# Mutating a nanobody against a luciferase-like monooxygenase

The target is a luciferase-like monooxygenase from an unclassified Curtobacterium.

Target sequence: MTDTSTRVASPIRVPDPDLATAVHEPGGIAGIADRIRRTDADTVVLGADRFVQEHADGPRVDPTSAALALGRALPAHRFLIAVAPTRDHPYNVARRVLSLDHVLGGRVGLLVGAHDPGAHDPAADDERSHDPAEFARVVRGLWATWPFDSIVGDRSTGVFADTDRVRPLDHDGGPGGYRVRGPLTTPSRPGGSPVLAVWDDVDLPDADLRLSAATPVLPADAAQPGPATTA

Starting nanobody, numbered sequentially: QLQLVESGGGLVQAGGSMRLSCAASGTSIILQMGWHRQAPGKQRELVARILGSIIEYDDSVKGRFTISRDNTKNTVYLQMNSLKVEDTAVYYCAAEALDGESYEDEFDYWGQGTQVTVSS

In silico complex, binder last:
């Protein structure tokens, strides 16, 4: 294991209660950013508590809002947005993460987990396939439907890319699977698609990163002692 | 929720210049902003957009139009120079937002439009 590629990461998970505070309280983003800067982490994992049964009753926070705010406060850090495929359509997730990745200069990726117990498994009337590996493959496929090298700046049509080189995904997972056409309406970045990471309950051998509950969690701030004069 | 309000349209002679502004207000977080236009009897078409480092122009306006964005004011501008009669259209401001759910389009919110008329 001597691969030193930019995909090697020192990830740290931000607890969902901390994200909720950060997005709703004045100074919350700056406070979380300061705590993150005091660690050696280079990759900030947002929303991964949703994969952990012990946190099923905790607050729910959309990690994409936090990623944008923290990404502005932490220009040297990368971000992973946690998603479990319960109600989210992979097209929407692919578009949103890719747009965030463009906004933050190639520093945003996706973390796919198999289950979000706090969302309650919707075995009710809107239950659909939520195979996390298929979800991840569809998202990665959508990111590839408009590769950066297909950008031509066509003078005659005004479109960003040649339509013959931007092709639908046309994924059909069969009964109970996803059916997704594409293409996306936004090209991938010059440096490639967003990072695709998986939680350890997802079987995707070619994922860029694998994370788990063993991934470090952002430490709480210790109570600061009052100012003391030492002689 | 997001509201977009265009300003700056009107009548201008061919060869002239005009600057459109679009102010965004509301609680939605904006990822990209852009301008589309619709001439009578034609479909609405992208004129320019800005998303992070991406700036895209319709070929018919390259070198003549410039899009810019002031993130501190959530405002996008379209500077239009060397205007031609063919640029006559209603110009719409558009935004992609984090809370958007438009599957067929990268823009979730649209302004009311402002008329630009270029006379010969």
């Amino acid at each position: 294991m001597t691969d030193t590629s930019t995909r090697v990461a020192s990830p740290i998970r931000v607890p969902d209660p901390d994200l909720a505070t950060a997005v709703h309280e004045p100074g919350g983003i700056a406070g979380i950013a300061d705590r993150i800067r005091r660690t050696d982490a280079d990759t900030v994992v947002l929303g991964a508590d949703r994969f952990v049964q012990e946190h099923a009753d905790g607050p729910r926070v959309d990690p994409t809002s936090a990623a944008l705010a923290l990404g502005r406060a932490l220009p040297a850090h990368r971000f992973l947005i946690a998603v479990a495929p319960t109600r989210d359509h992979p097209y929407n997730v692919a578009r949103r993460v890719l747009s965030l990745d463009h906004v933050l200069g190639g520093r945003v990726g996706l973390l796919v987990g198999a289950h979000d117990p706090g969302a309650h498994d919707p075995a009710a009337d809107d239950e659909r396939s939520h195979d996390p590996a298929e979800f991840a493959r569809v998202v990665r496929g959508l990111w590839a439907t408009w590769p950066f090298d297909s950008i031509v700046g066509d003078r005659s049509t005004g479109v960003f890319a040649d339509t013959d080189r931007v092709r639908p995904l046309d994924h059909d997972g069969g009964p109970g699977g996803y059916r997704v056409r594409g293409p996306l309406t936004t090209p991938s970045r010059p440096g490639g698609s967003p990072v695709l990471a998986v939680w350890d309950d997802v079987d995707l051998p070619d994922a860029d990163l694998r994370l788990s509950a063993a991934t470090p969690v952002l430490p709480a701030d210790a109570a600061q002692p009052g100012p003391a004069t030492t002689a | 929720q997001l509201q977009l309000v265009e300003s700056g349209g009107g009548l201008v002679q061919a060869g002239g210049s005009m600057r459109l502004s679009c102010a965004a207000s509301g609680t939605s977080i904006i990822l990209q902003m852009g301008w589309h236009r619709q001439a009578p009897g034609k479909q609405r078409e992208l004129v320019a957009r800005i998303l992070g480092s991406i700036i895209e122009y319709d070929d018919s306006v390259k070198g003549r139009f410039t899009i810019s964005r002031d993130n501190t004011k959530n405002t996008v501008y379209l500077q239009m120079n060397s205007l031609k009669v063919e640029d006559t259209a209603v110009y719409y401001c558009a935004a992609e937002a984090l809370d958007g759910e438009s599957y067929e389009d990268e823009f979730d919110y649209w302004g009311q439009g402002t008329q630009v008329t270029v006379s010969s």

Every structure here is modeled, and every statement about binding is a prediction drawn from those models, not a measurement.

## CDR3 and its neighboring loops

Step 1 changes E to R at position 101, in CDR3, and is predicted to be beneficial. The starting nanobody has no reliable placement on the target, whereas the mutant settles with R101 in a salt bridge to target D88. Offering this acid an opposite charge plausibly helps seat the loop. The mutant becomes the incumbent, the best design so far and the base for further mutations.

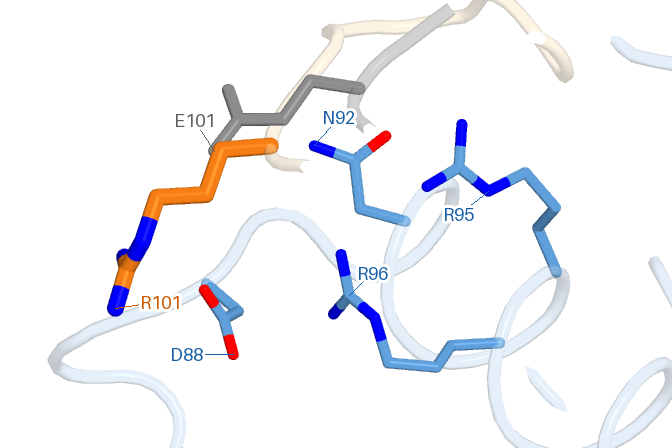
E to R at position 101, with the old side chain gray, the new one orange, and target D88, N92, R95 and R96 blue. Here and below, any dashes link polar atoms that lie close in one sampled model; the discussion ignores those that don't recur across predictions.

Step 2 combines I to L at position 29 (CDR1) with I to A at position 55 (CDR2), and computed binding drops sharply. In the incumbent, I29 rests against target L68 and I55 against target F160; the mutant cannot be placed reliably. Alanine may be too short to reach the aromatic ring, but either mutation could be responsible. Neither is kept.

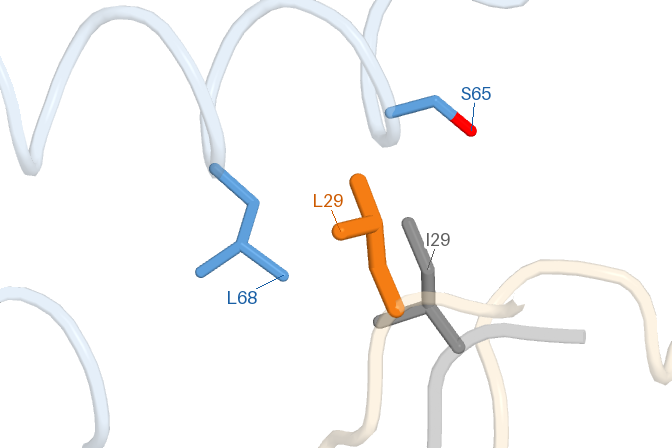
I to L at position 29, with target S65 and L68.

Step 3 makes two CDR3 mutations, E to N at position 96 and L to H at position 98. Predicted binding is much weaker, so the incumbent stands. Its E96 forms a salt bridge with target R95 and a hydrogen bond to target S99, while its L98 lies against target T64 and S65. Losing the charge, making the leucine site more polar, or both may explain why the mutant finds no convincing fit.

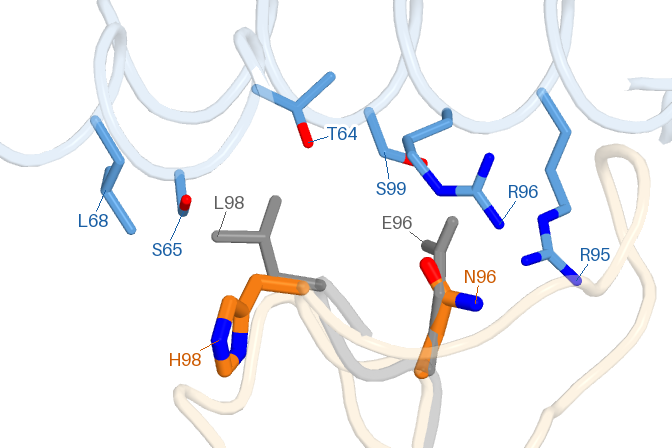
E to N at position 96 and L to H at position 98, overlaid on the incumbent's pose with target T64, S65, R95 and S99.

## CDR3 near target R95 and T185

Step 4 pairs E to M at position 106 with F to W at position 107. The predicted effect is negative, and both are dropped. Binder E106 lies against target R95 and T185, hydrogen-bonding to that threonine and to the backbone of target T186. Binder F107 only grazes target R95. Methionine would forfeit those bonds and tryptophan adds bulk, but the mutant's placement is too uncertain to show which matters.

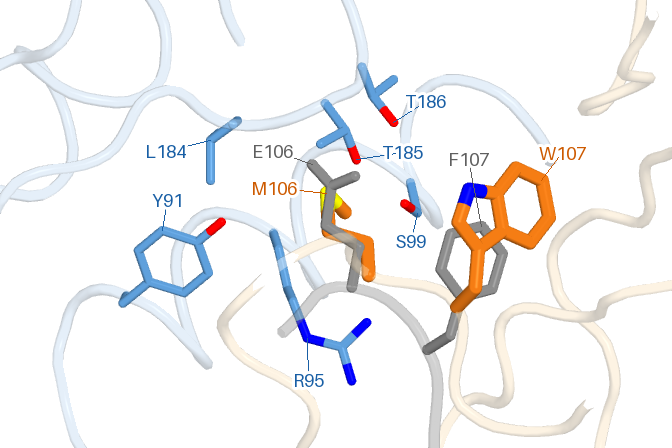
E to M at position 106 and F to W at position 107, with target R95, T185 and T186.

Step 5, E to S at position 106 alone, is predicted to be neutral. Serine still hydrogen-bonds to target T185 and T186. Elsewhere, binder E56 gains contact with target F160, and binder S102 gains a backbone hydrogen bond to target R95. Position 106 therefore seems to need neither length nor charge if hydrogen bonding survives. The incumbent is unchanged.

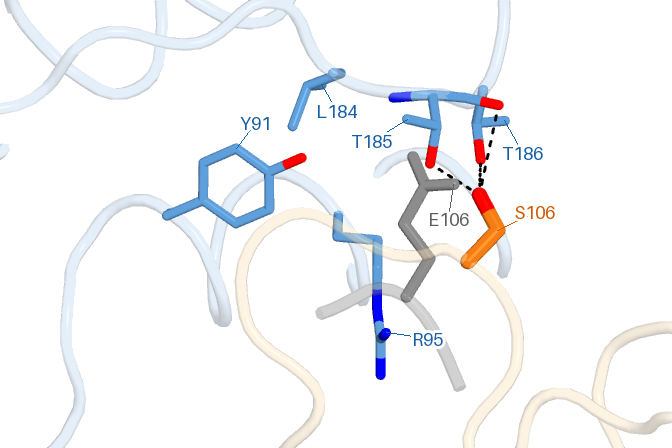
E to S at position 106, with target R95, T185 and T186.

In step 6, Y to R at position 103 accompanies D to N at position 108, and computed binding goes down. The incumbent sets Y103 against target H89 and pairs D108 with target R95 in a salt bridge. The mutant has no dependable orientation and is discarded. Both mutations make CDR3 more positive, which may suit this arginine-rich surface poorly.

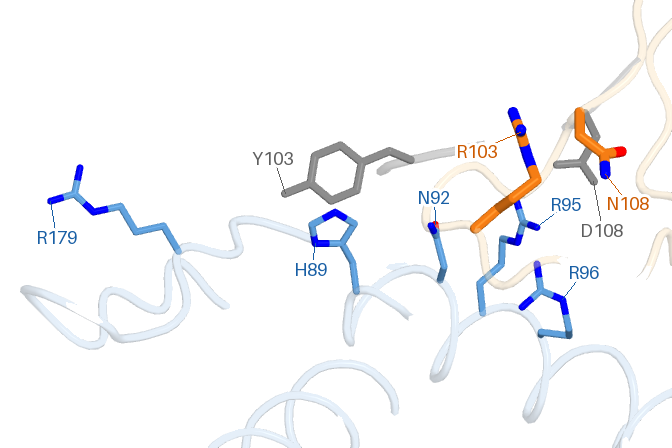
Y to R at position 103 and D to N at position 108, overlaid on the incumbent's pose with target H89, R95 and R96.

## The target helices around L68 and H102

Step 7, Q to L at position 32 in CDR1, is predicted to be strongly deleterious and is not kept. Binder Q32 only brushes target S99 and T186, yet the mutant loses any well-defined placement. Such light contacts do not explain so large an effect.

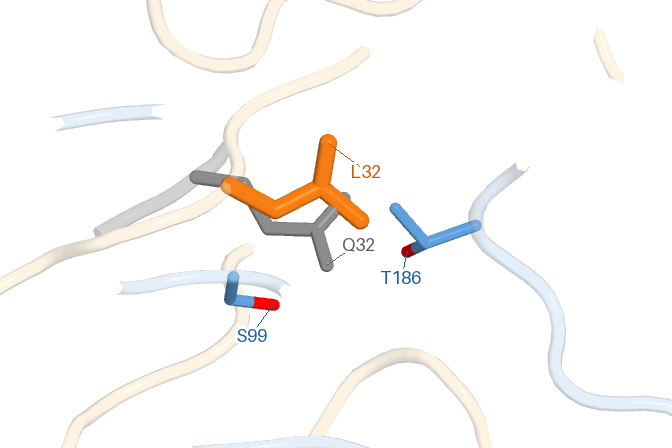
Q to L at position 32, with target S99 and T186.

Step 8 changes L to D at position 98, and predicted binding is weaker. Leucine fits against target T64 and S65, while the aspartate version yields no trustworthy complex. A likely cost is stripping water from a charged group at a site suited to nonpolar packing. The incumbent keeps L98.

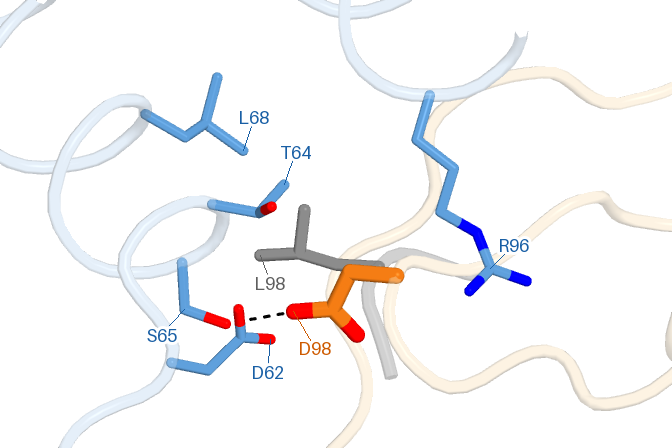
L to D at position 98, with target D62, T64, S65, L68 and R96.

Step 9 brings I to D at position 29 and I to L at position 54, in CDR2. Computed binding rises greatly. Binder D29 still touches target L68, so that contact does not require a hydrophobic residue. Binder L54 retains contact with target H102 and also reaches target P187, perhaps because leucine branches farther from the backbone. In CDR3, Y103 now meets target N92, and E106 gains a backbone hydrogen bond to target R95. The credit cannot be divided, and both mutations enter the incumbent.

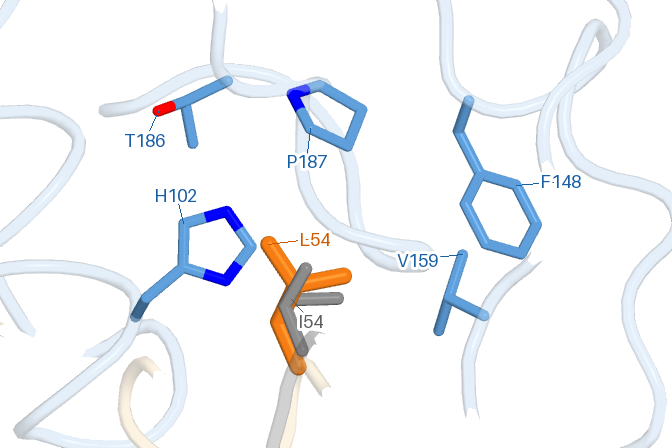
I to L at position 54, with target H102, F148, V159 and P187.

Step 10 substitutes L to S at position 51, also in CDR2, and the predicted effect is strongly negative. Binder L51 nestles against target S99 and H102. Small, polar serine probably leaves that stretch of helix uncovered, and no reliable complex emerges. Leucine stays.

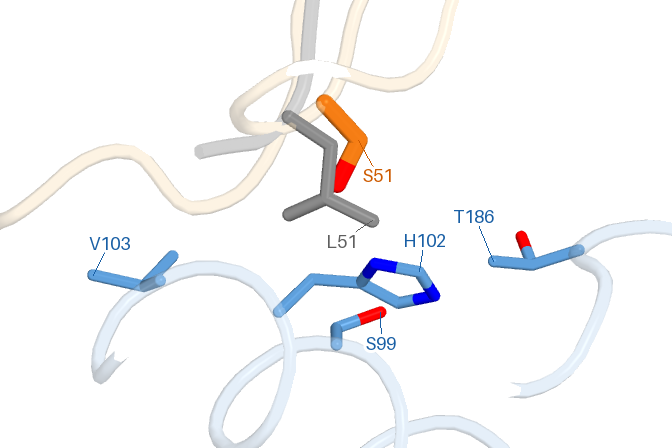
L to S at position 51, with target S99, H102, V103 and T186.

## CDR3 and CDR2 near the target's T185–P187 loop

Step 11 joins S to T at position 102 with E to S at position 106, and predicted binding is stronger. Binder T102 preserves the backbone hydrogen bond to target R95. Binder S106 gives up the glutamate's backbone bond to that arginine but bonds to target T186 as well as T185. Meanwhile, binder Y103 shifts from target N92 to Y91. Since S106 alone is neutral in step 5, the gain may come from threonine shaping the loop, from the pairing, or from the changed background. Both mutations carry forward.

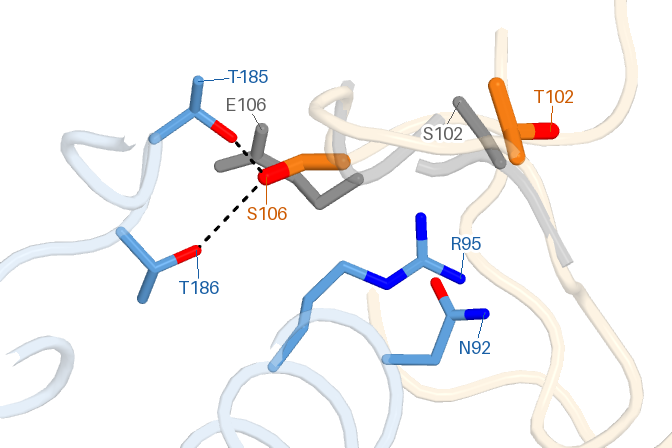
S to T at position 102 and E to S at position 106, with target N92, R95, T185 and T186.

Step 12, S to E at position 53, leaves computed binding about level. Either residue makes only glancing contact with target H102, suggesting a peripheral CDR2 position. Binder Y103 regains target N92, while framework D59 loses target F160. The incumbent remains.

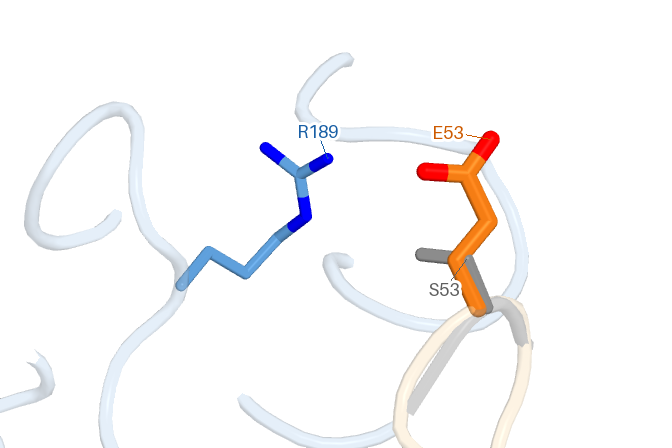
S to E at position 53, with target R189.

Step 13 combines L to Y at position 54 with R to E at position 101. The pair is predicted to be neutral and is not adopted. Tyrosine covers target H102 and P187 as leucine does, and binder D59 again loses target F160. Binder E101 only skims target N92, R95 and R96. The salt bridge to target D88 disappears, but so does the close approach of like charges between binder R101 and target R96. These effects may offset each other, or tyrosine may compensate; the bridge from step 1 appears dispensable here.

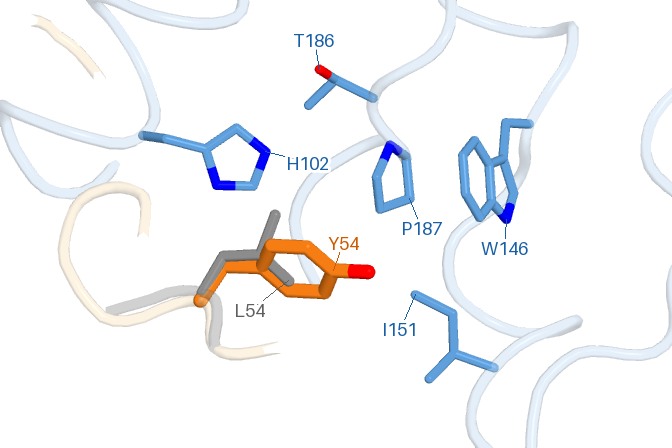
L to Y at position 54, with target H102, W146, I151 and P187.

## Around target L100

Step 14 makes L to E at position 98 and E to Q at position 104, and computed binding falls steeply. The incumbent's L98 now contacts target T64, S65, R96 and L100, with a backbone hydrogen bond to that arginine; its E104 leans on target Y91. The mutant lacks a credible placement and is dropped. Burying a charge at position 98 is the likelier cause given step 8, although Q104 may contribute.

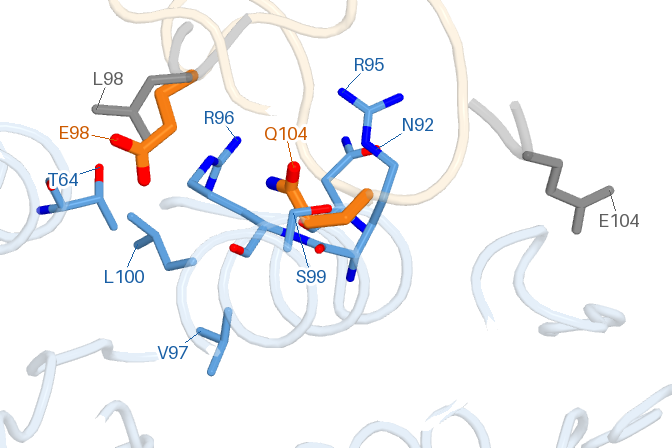
L to E at position 98 and E to Q at position 104, overlaid on the incumbent's pose with target T64, N92, R96 and L100.

Step 15 changes I to Y at position 30 and L to K at position 31, both in CDR1. Predicted binding is far weaker, and the incumbent holds. Binder I30 has no persistent target contact, but L31 sits against target S99 and L100. Lysine's charge may disrupt that packing, or tyrosine may distort the loop; the mutant's uncertain placement leaves the question open.

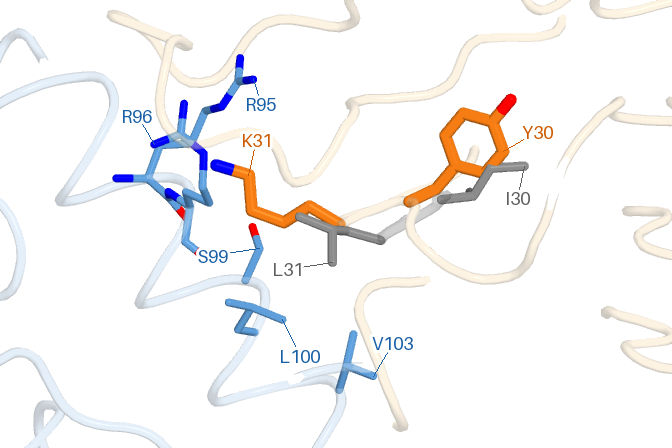
I to Y at position 30 and L to K at position 31, overlaid on the incumbent's pose with target R96, S99, L100 and V103.

## The whole interface

The best design is the incumbent from step 11, with a confidently modeled interface and far stronger predicted binding than the start. Its new residues are D29, L54, R101, T102 and S106.

Final sequence: QLQLVESGGGLVQAGGSMRLSCAASGTSDILQMGWHRQAPGKQRELVARILGSLIEYDDSVKGRFTISRDNTKNTVYLQMNSLKVEDTAVYYCAAEALDGRTYEDSFDYWGQGTQVTVSS

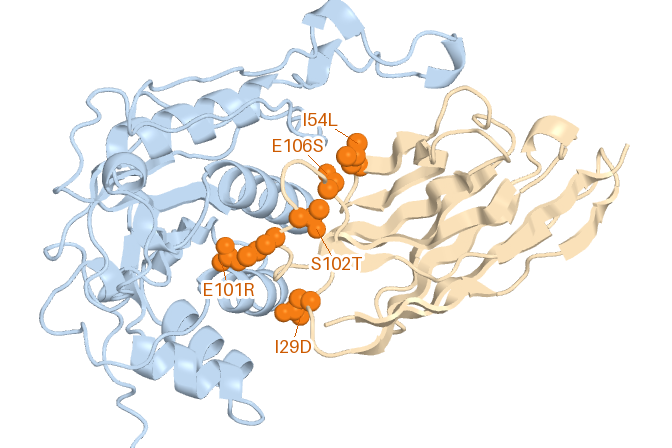
The final complex, with the target pale blue, the binder pale orange, and side chains that differ from the start as orange spheres.

The predictions favor nonpolar packing along the target's helices: binder L98 against target T64, S65 and L100, binder L51 against target S99 and H102, and probably binder L31 alongside. At position 54, leucine or tyrosine can span target H102 and P187.

They also favor a polar CDR3 around target R95, with backbone hydrogen bonds and acids at binder positions 96 and 108, though neither acid is tested alone. Position 106 suits a hydrogen-bonding partner for target T185 and T186, and serine suffices. Arginine at 101, facing target D88, helps the starting design but may be replaceable later.

The predictions argue against a negative charge at binder position 98, a small polar residue at 51, and leucine in place of Q32, however lightly that glutamine touches the target.